The starting design was an antibody Fv set against a mostly helical surface of a Bacteroides toxin of the RelE/StbE addiction module family. Every structure and binding outcome described here came from computational prediction, and none was measured.

Target sequence: MKLKWLPIATIHADNCYEFLAQKDKKDALSIYRKMTEGAAFLAKNPYGGPLESSLEDQVEVYRSLVVHNYKLIYRVLEETQTVEIAAVWDVRRNPQTLSV

Starting design: VH: QVQLVESGGGVVRPGRSLRLSCAASGFKVSNRDMNWVRQAPGKGLEWVAYINFDDGDTYYRDSVKGRFTISRDDSKNTLYLQMNSLRTEDTAVYYCARMLFFPASETYQLQTIDVWGLGTTVTVSS VL: DIVMTQSPLSLSVTPGEPASISCRSSQSLLNSDGFNLLDWYLQKPGHSPQLLIYLADNRFSGVPDRFSGSGSGTEYTLKISRVEAEDVGVYYCMQTLQTSLTFGQGTKLEIK

Computed backbone of the complex, before any changes:
Amino acid sequence: MKLKWLPIATIHADNCYEFLAQKDKKDALSIYRKMTEGAAFLAKNPYGGPLESSLEDQVEVYRSLVVHNYKLIYRVLEETQTVEIAAVWDVRRNPQTLSV
Amino acid sequence: QVQLVESGGGVVRPGRSLRLSCAASGFKVSNRDMNWVRQAPGKGLEWVAYINFDDGDTYYRDSVKGRFTISRDDSKNTLYLQMNSLRTEDTAVYYCARMLFFPASETYQLQTIDVWGLGTTVTVSS
Amino acid sequence: DIVMTQSPLSLSVTPGEPASISCRSSQSLLNSDGFNLLDWYLQKPGHSPQLLIYLADNRFSGVPDRFSGSGSGTEYTLKISRVEAEDVGVYYCMQTLQTSLTFGQGTKLEIK
Repeated sequence: MKLKWLPIATIHADNCYEFLAQKDKKDALSIYRKMTEGAAFLAKNPYGGPLESSLEDQVEVYRSLVVHNYKLIYRVLEETQTVEIAAVWDVRRNPQTLSV
Repeated sequence: QVQLVESGGGVVRPGRSLRLSCAASGFKVSNRDMNWVRQAPGKGLEWVAYINFDDGDTYYRDSVKGRFTISRDDSKNTLYLQMNSLRTEDTAVYYCARMLFFPASETYQLQTIDVWGLGTTVTVSS
Repeated sequence: DIVMTQSPLSLSVTPGEPASISCRSSQSLLNSDGFNLLDWYLQKPGHSPQLLIYLADNRFSGVPDRFSGSGSGTEYTLKISRVEAEDVGVYYCMQTLQTSLTFGQGTKLEIK
């Protein structure tokens, strides 16, 4: 399927990079690469991530994939054959604060 | 808040030198690919120079190679453009520009300019 | 260097009417991963440029939905569905396929 990052998810990933790079630039790049590899994996395996339980009240069906300490929050758009990355979320935060 | 503020522009005669500074806040210049882009009066945008955040490799437009040097001072969080042997055709507003990384590609080199500085004016005239 | 050619170079639009700006590249901007490495910027009078569209068709954060991008390969289009007074300025396309970034000549949009 095609891979699309929503603009807000791109900003989430960029903020994660900047935060991690304050401490260790090489570690930040490694984690960032794992995010991009995870998203590419989802494009080839759209249903590879489990349903995201914190978003089960949404009309849309959301899934997630854990990469390091972060979730890639996504959905599968069958009409356009697209995997859409909607958010990047730190798994250590309260899941009730996740919004899409 | 991410912000870029250029300084060091002025009026100089051809053949002289200027050094432009770009003070960054809200991020570290050592974490981002950075560019200088210029705009001659009444003209379009023209890329000048690039510095890679990781290995420090630099690239220049052909018309400035050997005359201009992009550099950074990580302790001051500042990007520089050293401009030597200035010519009248170097007259422009100079912007520093930050690259946003896109995670949409496995290469992480997929980037765009997301933040521009305020600009500093360089006038080269006799 | 990749040459970027915009058309038209000047555009005068009645408020509320649509606008369309074309950008052509001297070579394909489609990379091996299937992304079109073409961005759109607006420079409002007296201001620095600002990002509108990245990767041909993605609106940057905070950009109104009346702006849309399309195209692939060597031909790209920026559309404004209903022009507003705040849309006045010069629009630039830019390729990011090469480290030597290149811009189109610019399209000046004015209110009629």

Binder residues are marked HC (heavy chain) or LC (light chain) and numbered sequentially along each chain. CDR-H1 lay against target Asp14, Tyr17 and Glu18, and CDR-H2 met target Lys25 and Leu29. CDR-H3 reached target Trp5, Tyr17 and Tyr32, among others, while CDR-L2 touched target Ile11. Each trial was compared with the parent sequence, the best design up to that point.

Trial 1 changed LC Phe35 to Ile in CDR-L1, where the ring had only grazed target Leu3. The variant was predicted to bind far worse and could not be placed reliably on the target. So faint a contact did not explain so large a loss.

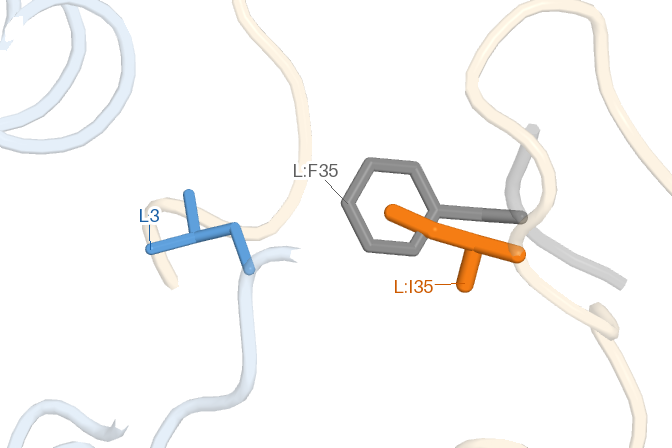
LC Phe35 to Ile near target Leu3, with the old side chain in gray, the new one in orange and the target in blue. The close-ups each come from a single predicted structure, whose polar contacts are dashed; the text follows the consensus of the predictions, so the two can differ.

Trial 2 changed HC Phe101 to Val in CDR-H3. The phenylalanine had rested against target Tyr17 and Tyr32, with a backbone hydrogen bond to the latter. The calculation disfavored the mutation and gave no dependable binding position. A short, branched valine probably could not span the tyrosines as an aromatic ring did.

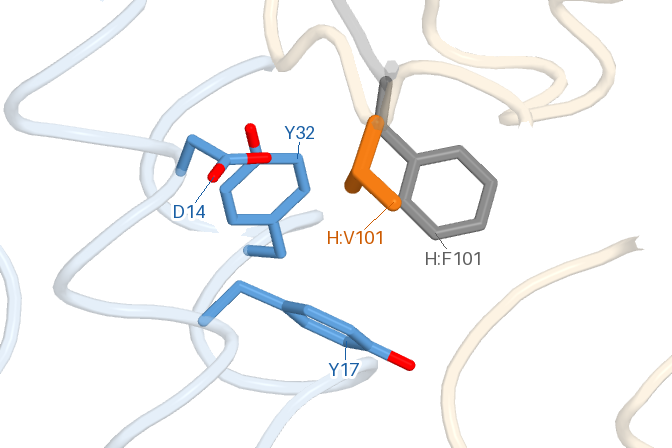
HC Phe101 to Val, with target Asp14, Tyr17 and Tyr32.

In trial 3, HC Phe102 to Leu replaced the neighboring residue, which had contacted target Thr10 and formed a backbone hydrogen bond with target Tyr32. This was predicted to strengthen binding greatly, and the variant became the parent sequence. The leucine only brushed those residues, but HC Phe101 gained a backbone hydrogen bond to target Asp14, and HC Pro103 exchanged contact with target Ala13 for Thr10. The smaller side chain may have let the rest of the loop settle more favorably.

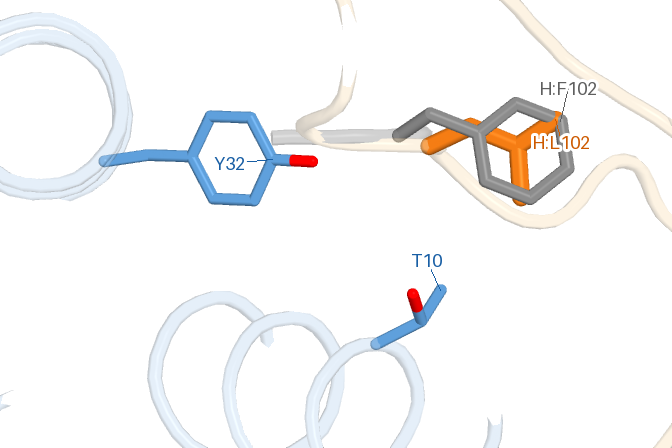
HC Phe102 to Leu, with target Thr10 and Tyr32.

Trial 4 combined HC Arg98 to Leu with HC Pro103 to Met, both in CDR-H3. The arginine had formed a salt bridge with target Asp14, while the proline lay against target Trp5 and Thr10 and made a backbone hydrogen bond to the tryptophan. The pair was predicted to be very harmful, and no reliable complex emerged. Losing the charge pair, the proline's rigidity or both could have been responsible.

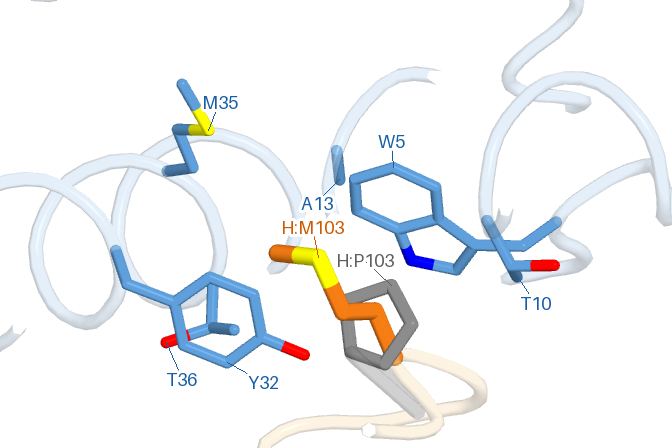
HC Pro103 to Met, with target Trp5, Thr10, Tyr32 and nearby residues.

Trial 5 paired HC Arg32 to Tyr in CDR-H1 with HC Phe53 to Gln in CDR-H2. The arginine had formed salt bridges with target Asp14 and Glu18, and the phenylalanine had covered target Lys25 and Leu29. This variant was predicted to bind worse. Tyrosine offered hydrogen bonds in place of the salt bridges, and glutamine hydrogen-bonded to target Lys25 but gave up the nonpolar packing. HC Phe27, Leu100 and Phe101 also lost contacts. Both charge pairing and hydrophobic cover plausibly mattered, although their effects were not separated.

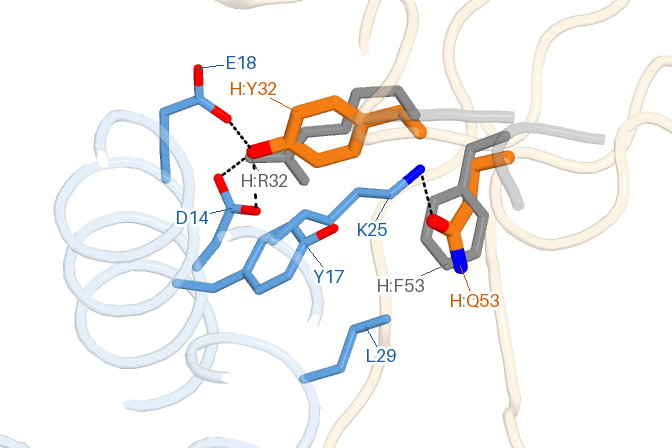
HC Arg32 to Tyr and HC Phe53 to Gln, with target Asp14, Tyr17, Glu18, Lys25 and Leu29.

Trial 6 changed HC Phe101 to Gln, replacing the ring that lay against target Tyr17 and Tyr32. The mutation was strongly disfavored by the calculation, which left the binder's placement uncertain. A flexible polar amide was presumably a poor partner for this aromatic patch.

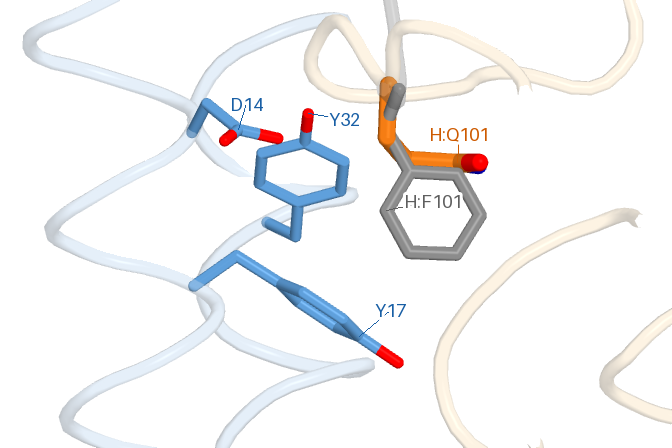
HC Phe101 to Gln, with target Asp14, Tyr17 and Tyr32.

In trial 7, HC Pro103 to Gln altered the CDR-H3 contact with target Trp5 and Thr10. It was predicted to weaken binding greatly. Glutamine still touched the tryptophan, but lacked the backbone hydrogen bond to it and the contact with the threonine. HC Phe27 also parted from target Glu18. A polar side chain appeared ill suited to this largely nonpolar site.

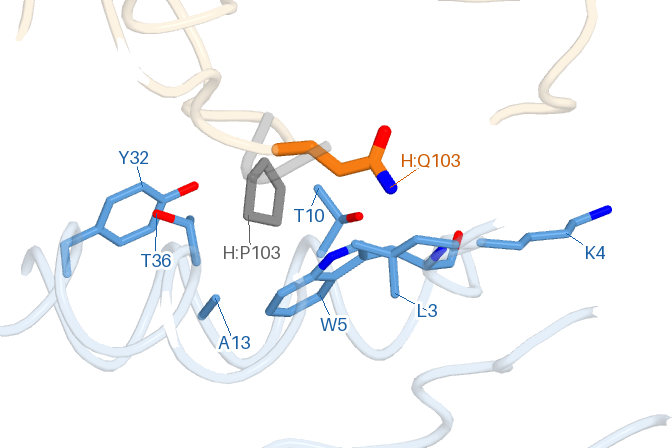
HC Pro103 to Gln, with target Trp5, Thr10, Ala13 and nearby residues.

Trial 8 joined HC Arg32 to Tyr with HC Pro103 to Phe, affecting the salt bridges to target Asp14 and Glu18 and the packing at target Trp5 and Thr10. Together they were predicted to be very harmful, and the model found no convincing arrangement. Loss of the positive charge, shared with trial 5, was a plausible contributor but was not tested alone.

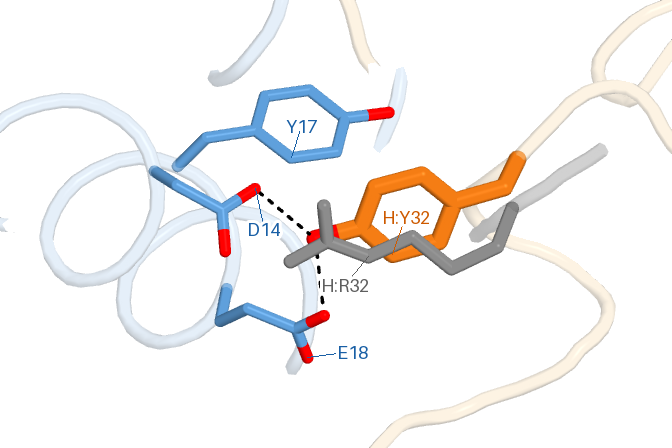
HC Arg32 to Tyr, with target Asp14, Tyr17 and Glu18.

Trial 9 introduced HC Asn31 to Arg and HC Phe101 to Thr. The asparagine, in CDR-H1, had hydrogen-bonded to target Tyr17 and Glu18 and nestled against target Ala21, while the phenylalanine had met target Tyr17 and Tyr32. The variant was predicted to bind far worse, with no trustworthy geometry. Arginine may have been too long for the asparagine's niche, but removing the ring had already been disfavored on its own.

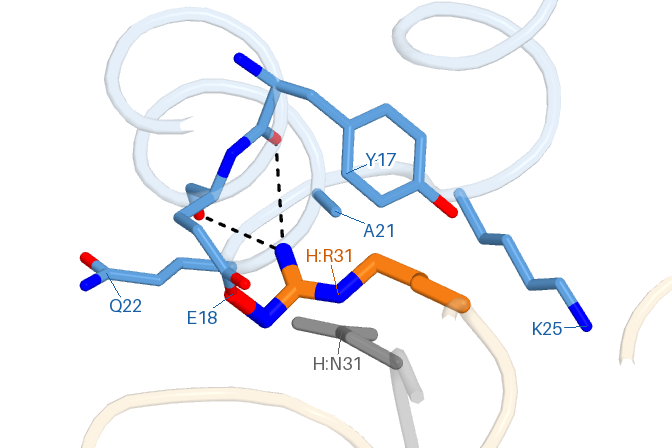
HC Asn31 to Arg, with target Tyr17, Glu18, Ala21, Gln22 and Lys25.

Trial 10 changed HC Phe27 to Tyr in CDR-H1 and LC Phe60 to Met in CDR-L2. These rings had touched target Glu18 and Ile11, respectively. The combination was predicted to be harmless but brought no clear gain, so the parent sequence was kept. Tyrosine preserved the contact with the glutamate, as its similar shape would suggest, whereas methionine only skimmed target Pro7 and Ile11.

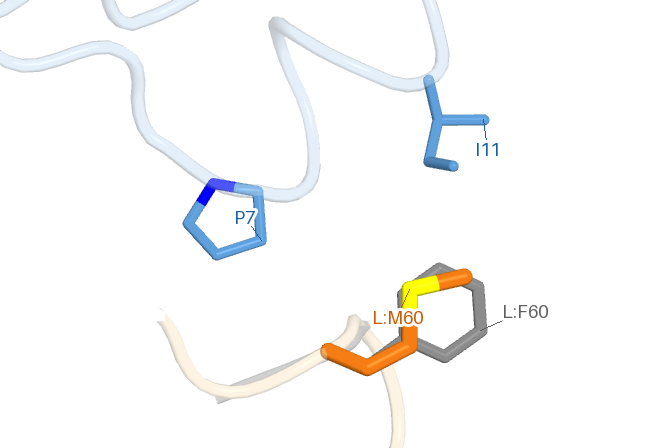
LC Phe60 to Met, with target Pro7 and Ile11.

In trial 11, HC Asn31 to Lys accompanied HC Pro103 to Thr. The asparagine had engaged target Tyr17, Glu18 and Ala21, and the proline target Trp5 and Thr10. The calculation strongly disfavored the pair and could not settle on a bound position. A long lysine might have disrupted the close hydrogen bonding, and threonine might have loosened CDR-H3, but neither effect was isolated.

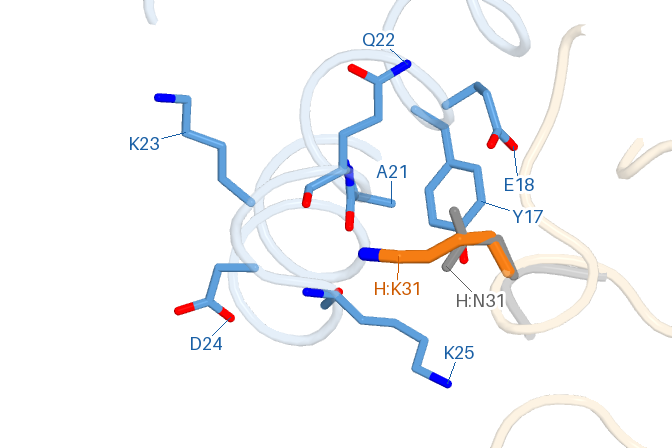
HC Asn31 to Lys, overlaid on the parent sequence's pose, with target Tyr17, Glu18 and Ala21 through Lys25.

Trial 12 combined HC Pro103 to Phe, beside target Trp5 and Thr10, with LC Thr96 to Ser, at a CDR-L3 position without persistent target contact. The variant was predicted to bind about as well as the parent sequence and was not carried forward. The new phenylalanine met target Thr36 and made a backbone hydrogen bond to target Tyr32, while the serine remained unengaged. HC Phe101 gained contact with target Leu29, and HC Ala104 with target Tyr32 and Arg33. These gains may have been offset by packing lost between HC Asn31 and target Tyr17, and between HC Glu106 and target Ala40.

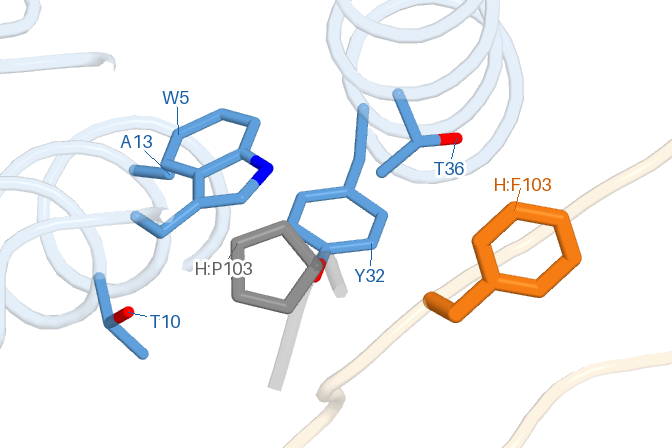
HC Pro103 to Phe, with target Trp5, Thr10, Ala13, Tyr32 and Thr36.

Trial 13 changed HC Pro103 to Ser and HC Glu106 to Lys in CDR-H3. The proline had adjoined target Trp5 and Thr10, and the glutamate had lain along target Glu37 and Ala40. The mutations were predicted to weaken binding sharply, leaving the complex poorly defined. Although lysine could in principle complement the target glutamate, any such benefit may have been outweighed by a small polar residue at HC position 103.

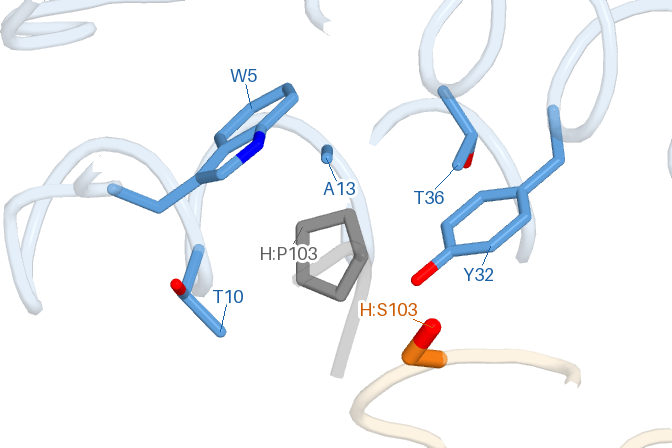
HC Pro103 to Ser, overlaid on the parent sequence's pose, with target Trp5, Thr10, Ala13, Tyr32 and Thr36.

Trial 14 paired HC Phe53 to Leu with LC Phe35 to Ile. The HC ring had covered target Lys25 and Leu29, whereas the LC ring now had no lasting contact. The variant was predicted to bind better and became the parent sequence. Leucine retained the packing and the backbone hydrogen bond to target Lys25, suggesting that an aliphatic side chain sufficed there, and isoleucine stayed off the interface. The contacts did not explain the gain or show which mutation supplied it. Because the same LC mutation was strongly disfavored in trial 1, its effect apparently depended on the surrounding sequence.

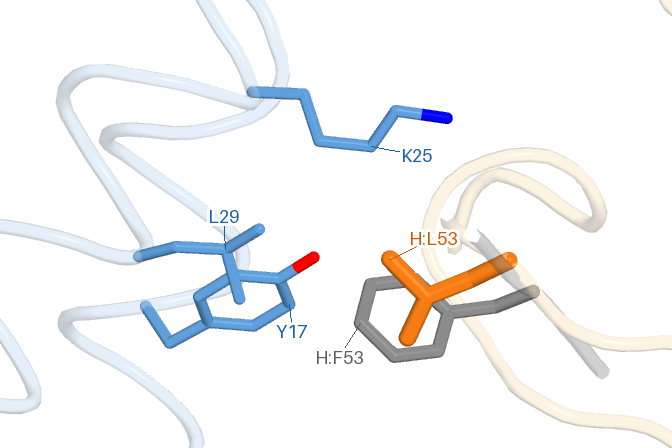
HC Phe53 to Leu, with target Tyr17, Lys25 and Leu29.

In trial 15, HC Phe101 to Asn replaced the residue that contacted target Tyr17 and Tyr32 and made a backbone hydrogen bond to target Asp14. The mutation was predicted to be very harmful and yielded no credible placement. Like valine and glutamine, asparagine probably lacked the broad nonpolar face needed against the tyrosines.

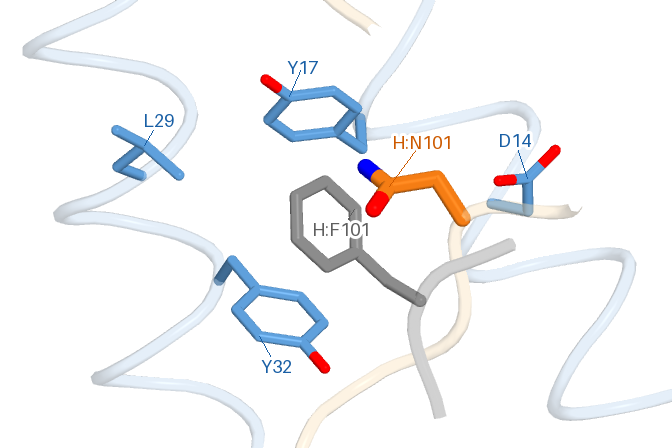
HC Phe101 to Asn, with target Asp14, Tyr17, Leu29 and Tyr32.

Trial 16 tested HC Pro103 to Phe alone, at the contact with target Trp5 and Thr10. The calculation neither clearly favored nor disfavored it, and the parent sequence stood. Phenylalanine kept the backbone hydrogen bond to the tryptophan and spread across target Trp5, Ala13, Asp14, Tyr32, Met35 and Thr36. HC Gln109 and Leu110 newly engaged target Tyr32, while HC Asn31 traded its hydrogen bond to target Glu18 for one to the backbone of target Ala21. The site seemed able to accept an aromatic ring, but wider contact did not translate into stronger predicted binding.

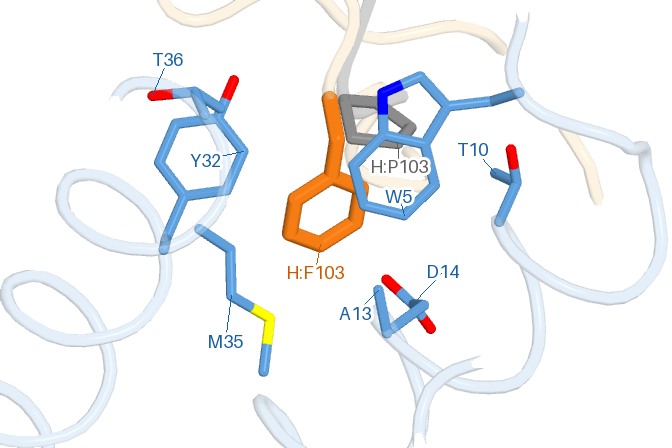
HC Pro103 to Phe, with target Trp5, Tyr32, Met35, Thr36 and nearby residues.

Trial 17 combined HC Asp54 to Pro in CDR-H2 with LC Phe60 to Met. The aspartate had lightly touched target Leu29, and the phenylalanine had rested on target Ile11. The pair was predicted to weaken binding. Proline made no stable contact, and methionine only grazed target Pro7 and Ile11. HC Leu53 lost its backbone hydrogen bond to target Lys25 and HC Arg32 its packing with target Tyr17, although HC Arg72 no longer sat near the like-charged lysine. Since the methionine was tolerated in trial 10, distortion of CDR-H2 by proline was the likelier cause.

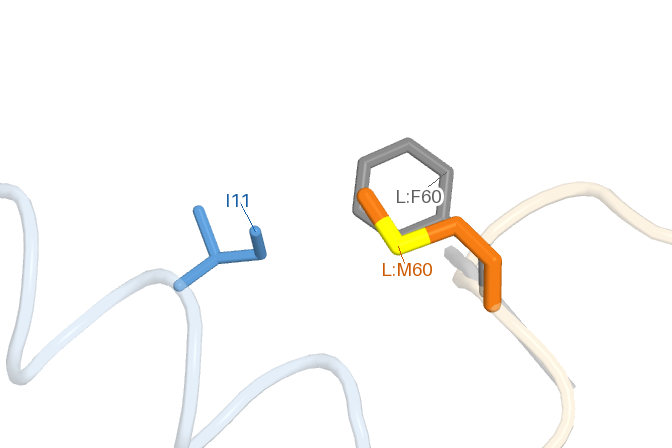
LC Phe60 to Met, with target Ile11.

The highest-ranked variant was that of trial 14, carrying HC Phe102 to Leu, HC Phe53 to Leu and LC Phe35 to Ile. It was predicted to bind far better than the starting design, with a confidently modelled interface.

Final design: VH: QVQLVESGGGVVRPGRSLRLSCAASGFKVSNRDMNWVRQAPGKGLEWVAYINLDDGDTYYRDSVKGRFTISRDDSKNTLYLQMNSLRTEDTAVYYCARMLFLPASETYQLQTIDVWGLGTTVTVSS VL: DIVMTQSPLSLSVTPGEPASISCRSSQSLLNSDGINLLDWYLQKPGHSPQLLIYLADNRFSGVPDRFSGSGSGTEYTLKISRVEAEDVGVYYCMQTLQTSLTFGQGTKLEIK

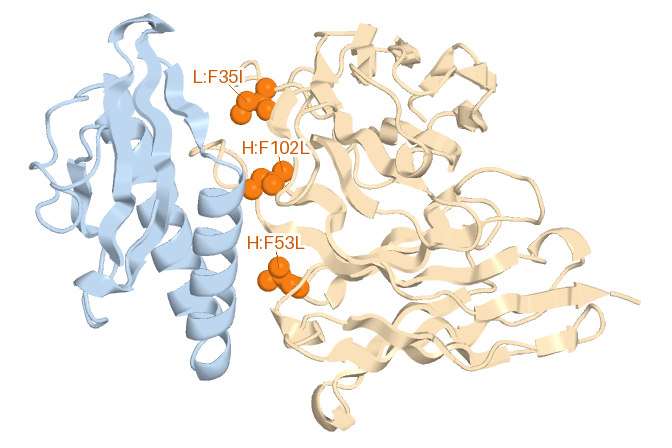
The final complex, with the target in pale blue, the binder in pale orange and side chains that differ from the start as orange spheres.

Overall, the predictions favored a binder that met target Asp14 and Glu18 with positive charge from HC Arg32 and Arg98, supported by a compact hydrogen-bonding residue at HC position 31, although these positions were only mutated alongside others. They most consistently favored an aromatic ring at HC position 101, against target Tyr17 and Tyr32, and preferred leucine to phenylalanine at HC position 102. Proline or phenylalanine suited HC position 103 near target Trp5, and a hydrophobic residue such as leucine suited HC position 53 over target Lys25 and Leu29. The calculations argued against small or polar replacements at HC position 101 and polar ones at HC position 103. Less certainly, they also argued against removing the salt-bridging arginines, placing a long basic side chain at HC position 31, or introducing proline at HC position 54.